Target, a Knr4/Smi1-like domain-containing protein from Cyanophyceae: MSIVTNHPLDFLKNNLKDNKPCSLNEVRELEKALDISLPQVYIDLLLILGHGARDFWKGEDCFFKHLPSLQVWAAELLDEDKSLVKLPSDAFVFFMHQGYQFSFFKTSEGQDPPIYHYSEGQNNKIFVQIHDCFSDFLEAEINLFSEYN

Starting binder: MKTLEERIDELVERFERYKEREKEDPDVDPEEMFEIQDELLDVLEENLEGVTEEDKERLIPIHRNYRKVKKRRARALQ

Predicted starting complex, target first:
């Protein structure tokens, strides 16, 4: 059944095979270990497929087990690229593609926050806002998945 | 059942063997490097507060090499 309203979280919950959700307890333990409060839209994503899905985001470093390491990997990437920017103190890195680009949100920017991106090797070496909110990021990723798979 | 320290020792040894192969061919068997990284992540997830700072220092080269191999693999597929 097609989702007429096309809410990205509803799509991911109802249309992927073999979703492996996090429990809420796992999410709260992550928040405690990292001393952060995650936006509700991101918490909801983790509760749908935080430990993976059969095909969605295959090969991407973006699942629950990656999250503590992504904070370190993003900082290392910036150092290796000789970047002039540093991760904001409220940044949470949630996605790294192929070891050379990553996306993050700021935990102070609401429950469906803007998405920022950095790519290694760019001349200007800055963060770029690529989506107005996390929900738009998800919709873009769903569209890419649907075209490729 | 393996202890945390045994898992870390085995992981480091597995990585060192991979590095010996990599000296001869930088593109050798990227799937092995990915598997080493997956085991590293499993160890860390299962022991969020139990890994010592000394152990973390032993593991840093593994995740750095993973990023290197992942980037090279991505470039080769272009």
């Amino acid at each position: 059944m097609s989702i007429v309203t096309n809410h990205p979280l509803d799509f991911l919950k109802n249309n992927l095979k073999d979703n492996k959700p996090c429990s809420l307890n796992e999410v709260r333990e992550l928040e405690k270990a990292l001393d952060i409060s995650l936006p509700q839209v991101y918490i909801d994503l983790l509760l749908i497929l935080g430990h993976g899905a059969r095909d969605f985001w295959k090969g991407e470093d973006c699942f629950f087990k990656h999250l503590p390491s992504l904070q370190v990997w993003a900082a290392e990437l910036l150092d290796e690229d000789k970047s002039l920017v540093k991760l904001p103190s409220d940044a949470f890195v949630f996605f790294m593609h192929q070891g050379y680009q990553f996306s993050f949100f700021k935990t102070s920017e609401g429950q469906d926050p803007p998405i920022y991106h950095y790519s290694e090797g760019q001349n200007n070496k800055i963060f770029v806002q690529i989506h107005d909110c996390f929900s738009d990021f998800l919709e873009a990723e769903i569209n890419l998945f649907s075209e490729y798979n | 059942m393996k202890t945390l320290e045994e898992r870390i020792d085995e992981l480091v040894e597995r990585f060192e063997r991979y590095k010996e192969r990599e000296k001869e061919d930088p593109d050798v068997d990227p799937e092995e490097m990915f598997e080493i990284q997956d085991e590293l992540l499993d160890v860390l997830e299962e022991n969020l507060e139990g890994v010592t700072e000394e152990d973390k220092e032993r593991l840093i080269p593994i995740h750095r090499n993973y990023r290197k191999v992942k980037k090279r693999r991505a470039r080769a597929l272009q």

The site centres on the target's helical Trp73, with acidic Asp61, Glu76, Glu80 and Glu120 and the loop at Gln98 and Gly99 nearby. The binder's third helix covers this area, while its second reaches the target's Lys65 and His66. All structures and binding changes here come from a prediction model, not from experiment. Each mutant is built on and compared with the baseline, the best design so far.

## Mutant 1: positions 28, 49 and 60

Q: What follows from mutating the binder's valine 28 to proline, glutamate 49 to leucine and isoleucine 60 to leucine?

A: The mutant ranks higher and becomes the baseline. In a loop, Leu49 rests against target Ala33, which glutamate only grazed. On helix 3, Leu60 reaches target Glu76, where isoleucine had no lasting contact. Loop position 28 stays off the interface. Added nonpolar contact may help, but no single mutation can take the credit.

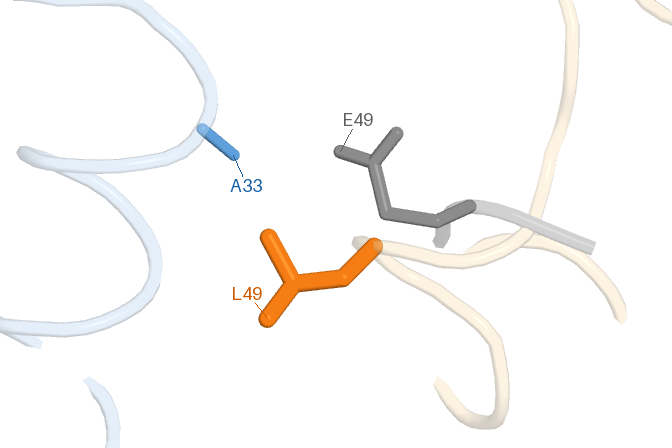
Glutamate 49 to leucine beside target Ala33, with the old side chain gray, the new one orange and target residues blue. Dashes in these pictures mark polar contacts in a single prediction; the text counts only contacts that most of the models share.

## Mutant 2: position 37

Q: How does glutamine 37 to arginine, on helix 2, fare?

A: Predicted binding is reduced, so glutamine stays. Arginine keeps the contact with target Trp73 and adds a salt bridge to target Asp61, but the binder's Arg67 stops packing against target Gly99. The new bridge may disturb helix 3, which already engages Asp61.

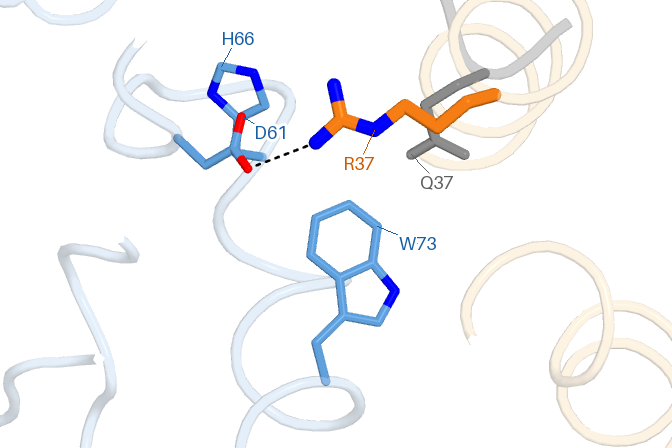
Glutamine 37 to arginine, with target Asp61, His66 and Trp73.

## Mutant 3: position 45

Q: What does glutamate 45 to alanine do on helix 2?

A: It is expected to help, and is kept. Glutamate lay against target Phe64 and Lys65, but close to the like charge of target Glu26. Alanine touches only Lys65, so relief from repulsion probably outweighs the lost contact.

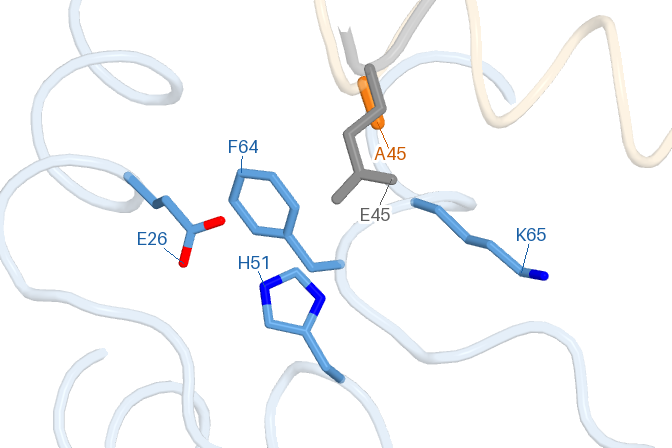
Glutamate 45 to alanine, with target Glu26, Phe64 and Lys65.

## Mutant 4: position 63

Q: What comes of histidine 63 to glutamine, on helix 3?

A: This mutant is more likely to bind, by the model, and is the new baseline. Histidine touched target Ser69 and Trp73, hydrogen bonding to the latter. Glutamine bonds to Ser69 instead, perhaps because its flexible amide meets the hydroxyl at a better angle.

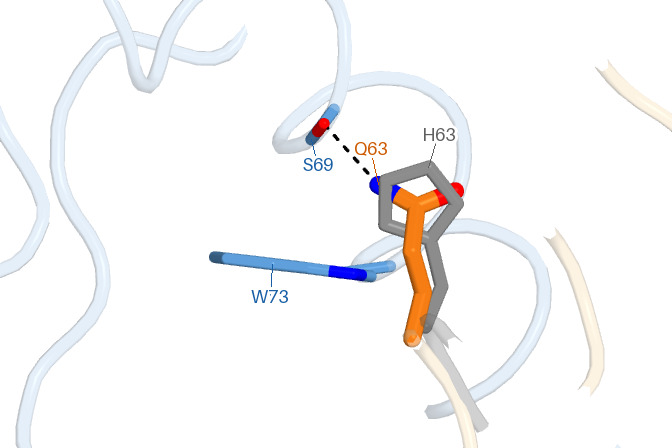
Histidine 63 to glutamine, with target Ser69 and Trp73.

## Mutant 5: position 63

Q: And glutamine 63 to aspartate?

A: It ranks lower, and glutamine remains. Aspartate keeps the hydrogen bond to target Ser69 and also bonds and packs with target Trp73. Meanwhile, the binder's Arg67 gains a salt bridge to target Glu76 but loses its hydrogen bond to the target's Gly99 backbone. That loss, or a negative charge on an acidic surface, may be the cost.

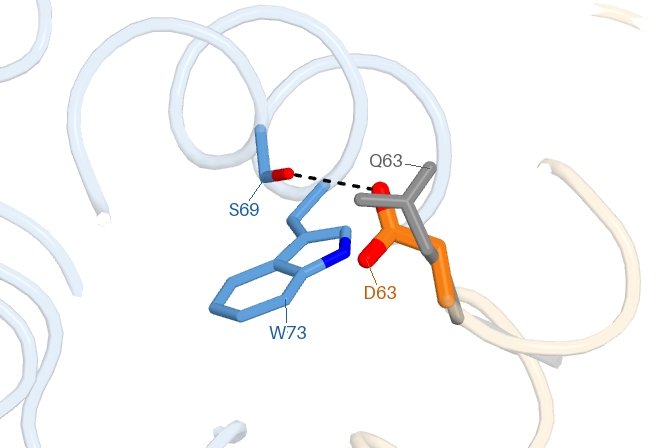
Glutamine 63 to aspartate, with target Ser69 and Trp73.

## Mutant 6: positions 48, 68, 74 and 78

Q: What happens with leucine 48 to tyrosine, lysine 68 to tyrosine, alanine 74 to serine and glutamine 78 to arginine?

A: Predicted binding is improved, and all four carry forward. Loop residue 48 moves from target Glu29, Leu30 and Phe64 to Ala33, Leu34 and Pro68. On helix 3, Ser74 touches target Gln98 as alanine did. Neither Tyr68 nor the terminal Arg78 holds a contact, though Gln78 brushed target Tyr100. The binder's Leu41 gains packing on target Trp73, and its Gln63 on target Ser69 and Val72. This mutant alone cannot show which mutation matters.

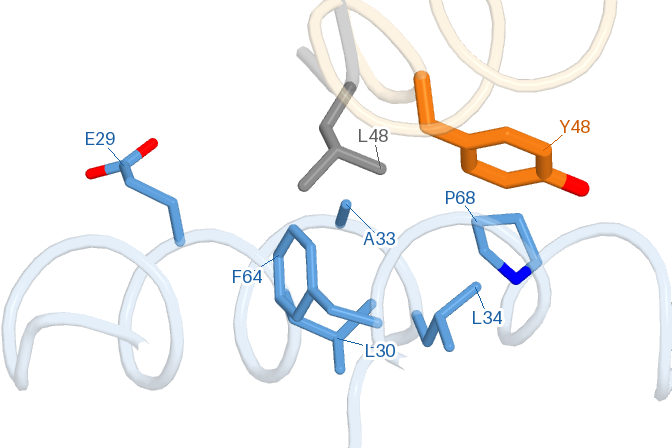
Leucine 48 to tyrosine, with target Glu29, Leu30, Ala33, Leu34, Phe64 and Pro68.

## Mutant 7: position 45

Q: How does alanine 45 to phenylalanine compare?

A: It ranks far lower, so alanine stays. The ring trades target Lys65 for Leu30, Phe64 and Pro68, plausible partners for a hydrophobic group. However, the binder's Leu41 loses target Trp73, and its Leu49 loses target Lys32 and Ala33. The bulk seems to push its neighbours off the surface.

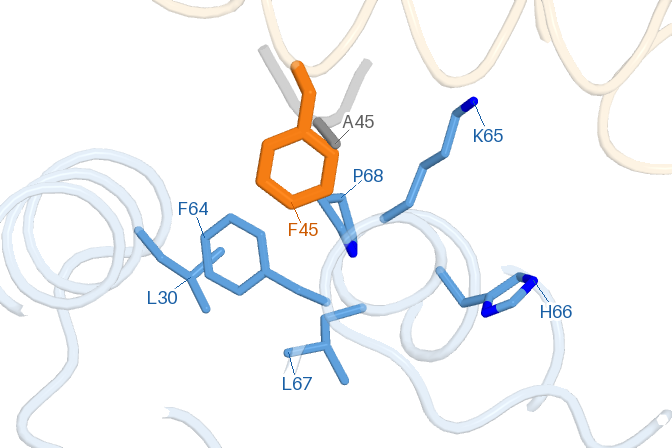
Alanine 45 to phenylalanine, with target Leu30, Phe64, Lys65 and Pro68.

## Mutant 8: positions 63, 71 and 75

Q: What is the effect of glutamine 63 to histidine, lysine 71 to tyrosine and arginine 75 to lysine, all on helix 3?

A: The mutant is much less likely to bind, by the model, and is dropped. No reliable placement emerges, so its contacts are unknown. In the baseline, Gln63 engages target Ser69, Val72 and Trp73, Lys71 bridges target Glu80 and Glu120, and Arg75 skims Glu120. Losing the charge at 71 is a plausible but untested cause.

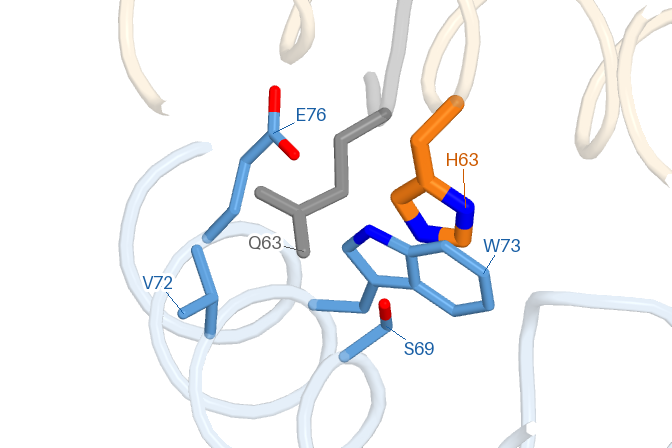
Glutamine 63 to histidine, with target Ser69, Val72, Trp73 and Glu76.

## Mutant 9: position 67

Q: What about arginine 67 to phenylalanine, midway along helix 3?

A: This is expected to hurt greatly, and is not kept. Arginine lies against target Trp73 and Leu77, bridges Glu76, Glu80 and Glu120, and hydrogen bonds to the Gly99 backbone. Phenylalanine keeps the packing and reaches target Met96, but cannot make those polar links. The binder's Lys70 also loses its bond to the target's Gly59 backbone. Packing apparently cannot replace the charged tip.

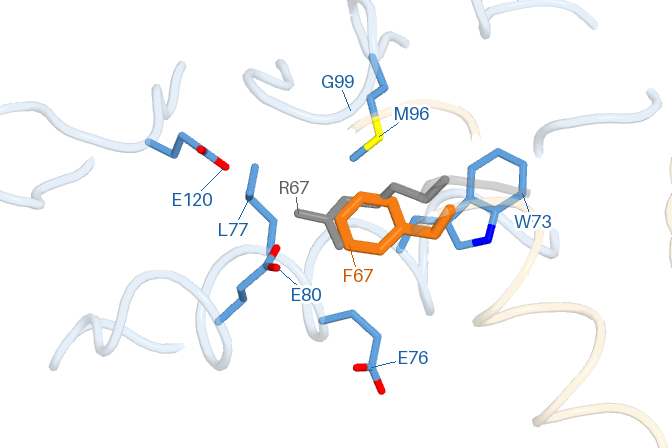
Arginine 67 to phenylalanine, with target Trp73, Glu76, Glu80, Met96, Gly99 and Glu120.

## Mutant 10: positions 41, 66, 67 and 70

Q: What results from leucine 41 to tyrosine, tyrosine 66 to histidine, arginine 67 to valine and lysine 70 to tyrosine?

A: Predicted binding is sharply reduced, and the baseline stands. The binder sits differently: residue 41 leaves target Lys65, His66 and Trp73 for His117, Ser119 and Gln122. Its His66 and Val67 meet target Gln98, and its Tyr70 meets target Tyr100. The old links from 66 and 70 to target Asp61 vanish, as do the salt bridges from 67. Removing these anchors together probably unseats it.

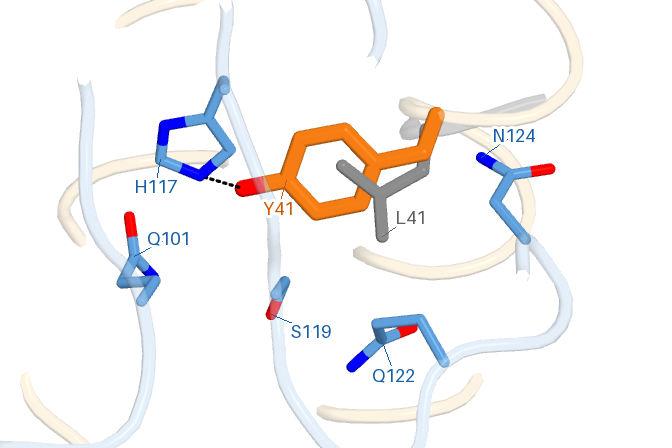
Leucine 41 to tyrosine, with the old binder laid onto the new pose near target His117, Ser119 and Gln122.

## Mutant 11: position 67

Q: Where does arginine 67 to isoleucine rank?

A: Lower, so arginine is retained. Isoleucine packs against target Trp73, Glu76 and Met96 without arginine's salt bridges or backbone hydrogen bond, and the binder's Lys70 again releases target Gly59. As with phenylalanine, a purely hydrophobic group seems to leave this acidic pocket unsatisfied.

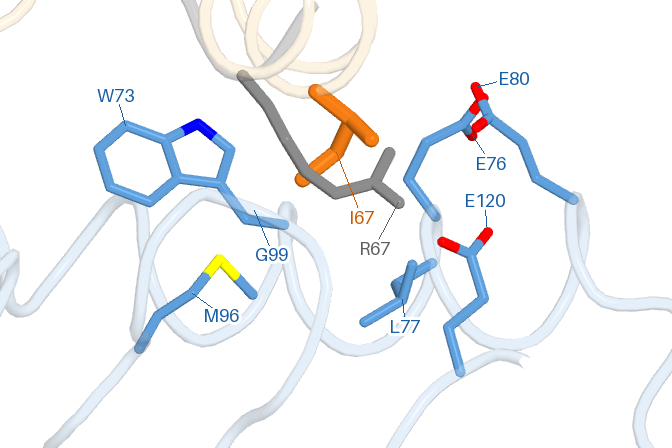
Arginine 67 to isoleucine, with target Trp73, Glu76, Glu80, Met96 and Glu120.

## Mutant 12: position 48

Q: What does returning tyrosine 48 to leucine do?

A: Predicted binding is improved, making this the baseline. Leucine gives up target Ala33 and Leu34, keeps Pro68 and regains Glu29, Leu30 and Phe64. The binder's Ala45 also reaches target Phe64, though its Arg67 loses the bridge to target Glu76. The smaller side chain seems to fit better, suggesting that mutant 6 gained from its other mutations.

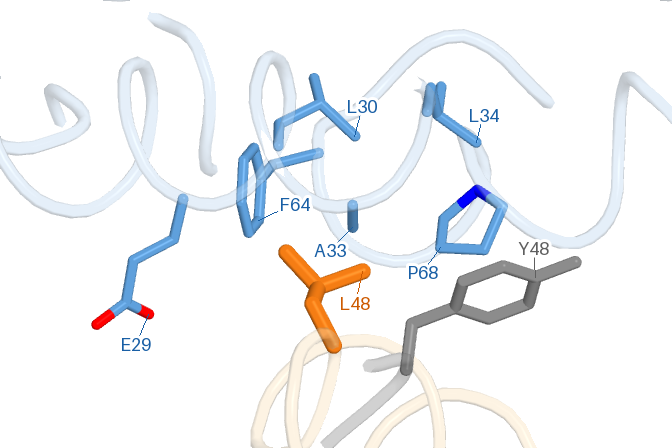
Tyrosine 48 to leucine, with target Glu29, Leu30, Ala33, Leu34, Phe64 and Pro68.

## Mutant 13: positions 49, 63, 70 and 71

Q: How does the binder fare with leucine 49 to tyrosine, glutamine 63 to tryptophan, lysine 70 to asparagine and lysine 71 to tyrosine?

A: It ranks far lower and is set aside. The model cannot place it with confidence. Large rings replace Leu49, beside target Ala33, and Gln63, beside target Ser69. Also gone are the lysines that bridged target Asp61, Glu80 and Glu120. Bulk and lost charge could both contribute.

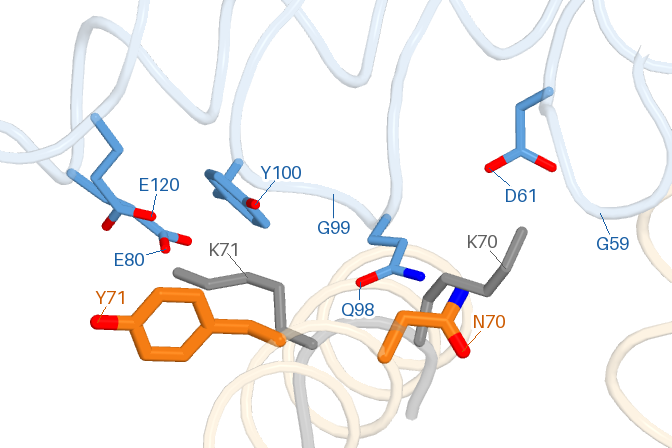
Lysine 71 to tyrosine and lysine 70 to asparagine, with target Asp61, Glu80, Gln98 and Glu120.

## Mutant 14: position 45

Q: What happens on mutating alanine 45 to tyrosine?

A: It is expected to hurt, and alanine is kept. Tyrosine retains target Phe64 and Lys65, adds His51 and hydrogen bonds to Glu26. But the binder's Leu41 loses target Trp73, its Leu48 loses target Phe64, and the bridge to target Lys65 passes from its Asp38 to its Asp42. Again a ring here appears to displace its neighbours.

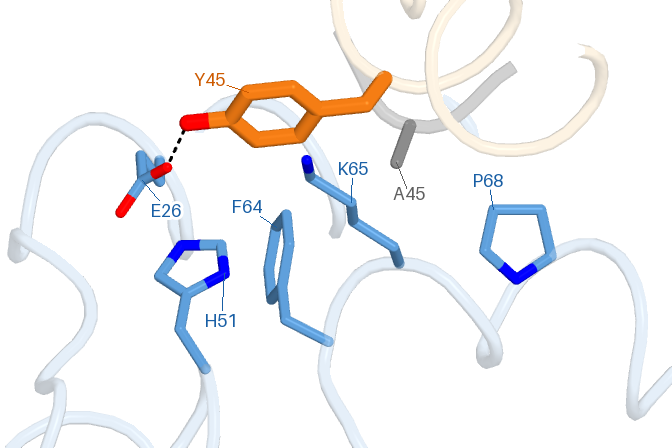
Alanine 45 to tyrosine, with target Glu26, His51, Phe64 and Lys65.

## Mutant 15: position 74

Q: What follows from returning serine 74 to alanine?

A: The mutant is far less likely to bind, by the model, so serine stays. Both residues touch target Gln98, and the local contacts do not explain the drop. Farther away, the binder's Asp38, Leu41 and Ala45 lose target Lys65, Trp73 and Phe64, respectively, hinting that the hydroxyl influences how the whole binder sits.

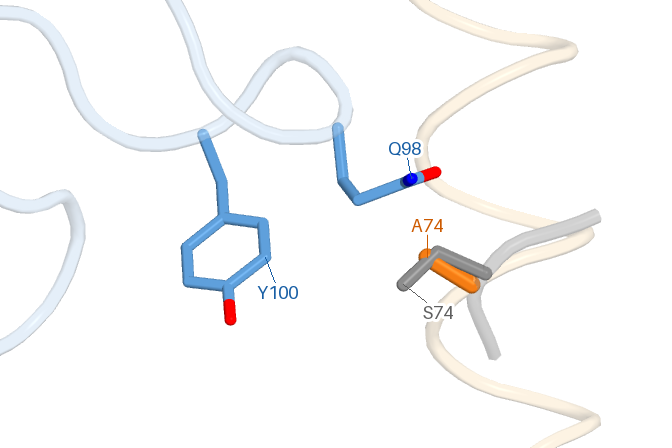
Serine 74 to alanine, with target Gln98 and Tyr100.

## Mutant 16: position 75

Q: What does arginine 75 to glutamate do, late in helix 3?

A: Predicted binding is greatly reduced, and arginine remains. It only grazed target Glu120, and glutamate makes no lasting contact. Yet the binder's Lys71 loses its bridge to target Glu80, and its Gln63 stops packing on target Ser69. Reversing a charge near an acidic patch probably matters even without direct contact.

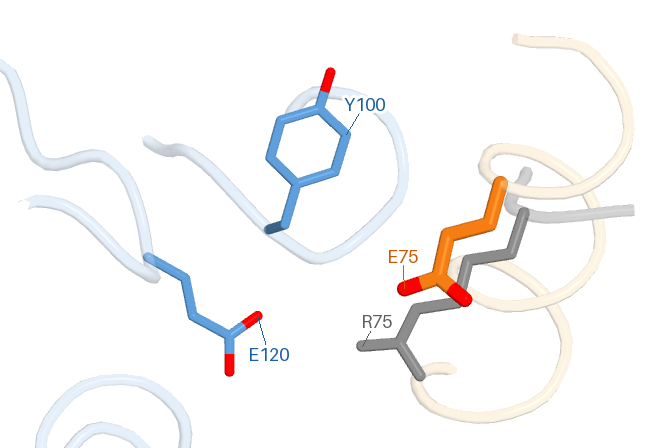
Arginine 75 to glutamate, with target Tyr100 and Glu120.

## The resulting design

Mutant 12 is the best overall, ranking far above the start with a confidently predicted interface. It carries Pro28, Ala45, Leu49, Leu60, Gln63, Tyr68, Ser74 and Arg78.

Final binder: MKTLEERIDELVERFERYKEREKEDPDPDPEEMFEIQDELLDVLAENLLGVTEEDKERLLPIQRNYRYVKKRRSRALR

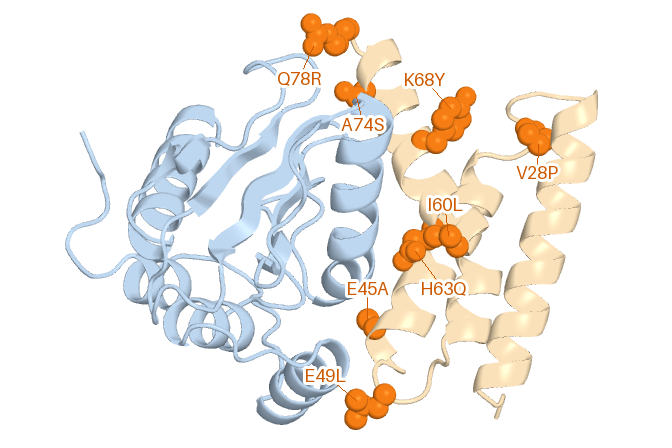
The final complex, with the target pale blue, the binder pale orange and side chains that differ from the start as orange spheres.

## What the target wants

The predictions favor a positively charged helix 3. The binder's Arg67 packs on target Trp73 while reaching Glu80, Glu120 and the Gly99 backbone. Its Arg64 pairs with target Glu76, Tyr66 and Lys70 with target Asp61, and Lys71 with target Glu80 and Glu120, though these four are never mutated alone. Neutral glutamine suits 63, beside target Ser69, and serine suits 74.

Along helix 2 and the following loop, the model prefers modest nonpolar side chains: alanine at 45 and leucine at 48 against target Phe64, flanked by leucines at 41 and 49, with Asp38 bridging target Lys65.

The predictions disfavor rings at 45 and 48, acids at 45, 63 and 75, hydrophobic replacements at 67 and arginine at 37. A new contact often fails to pay when neighbouring residues lose theirs.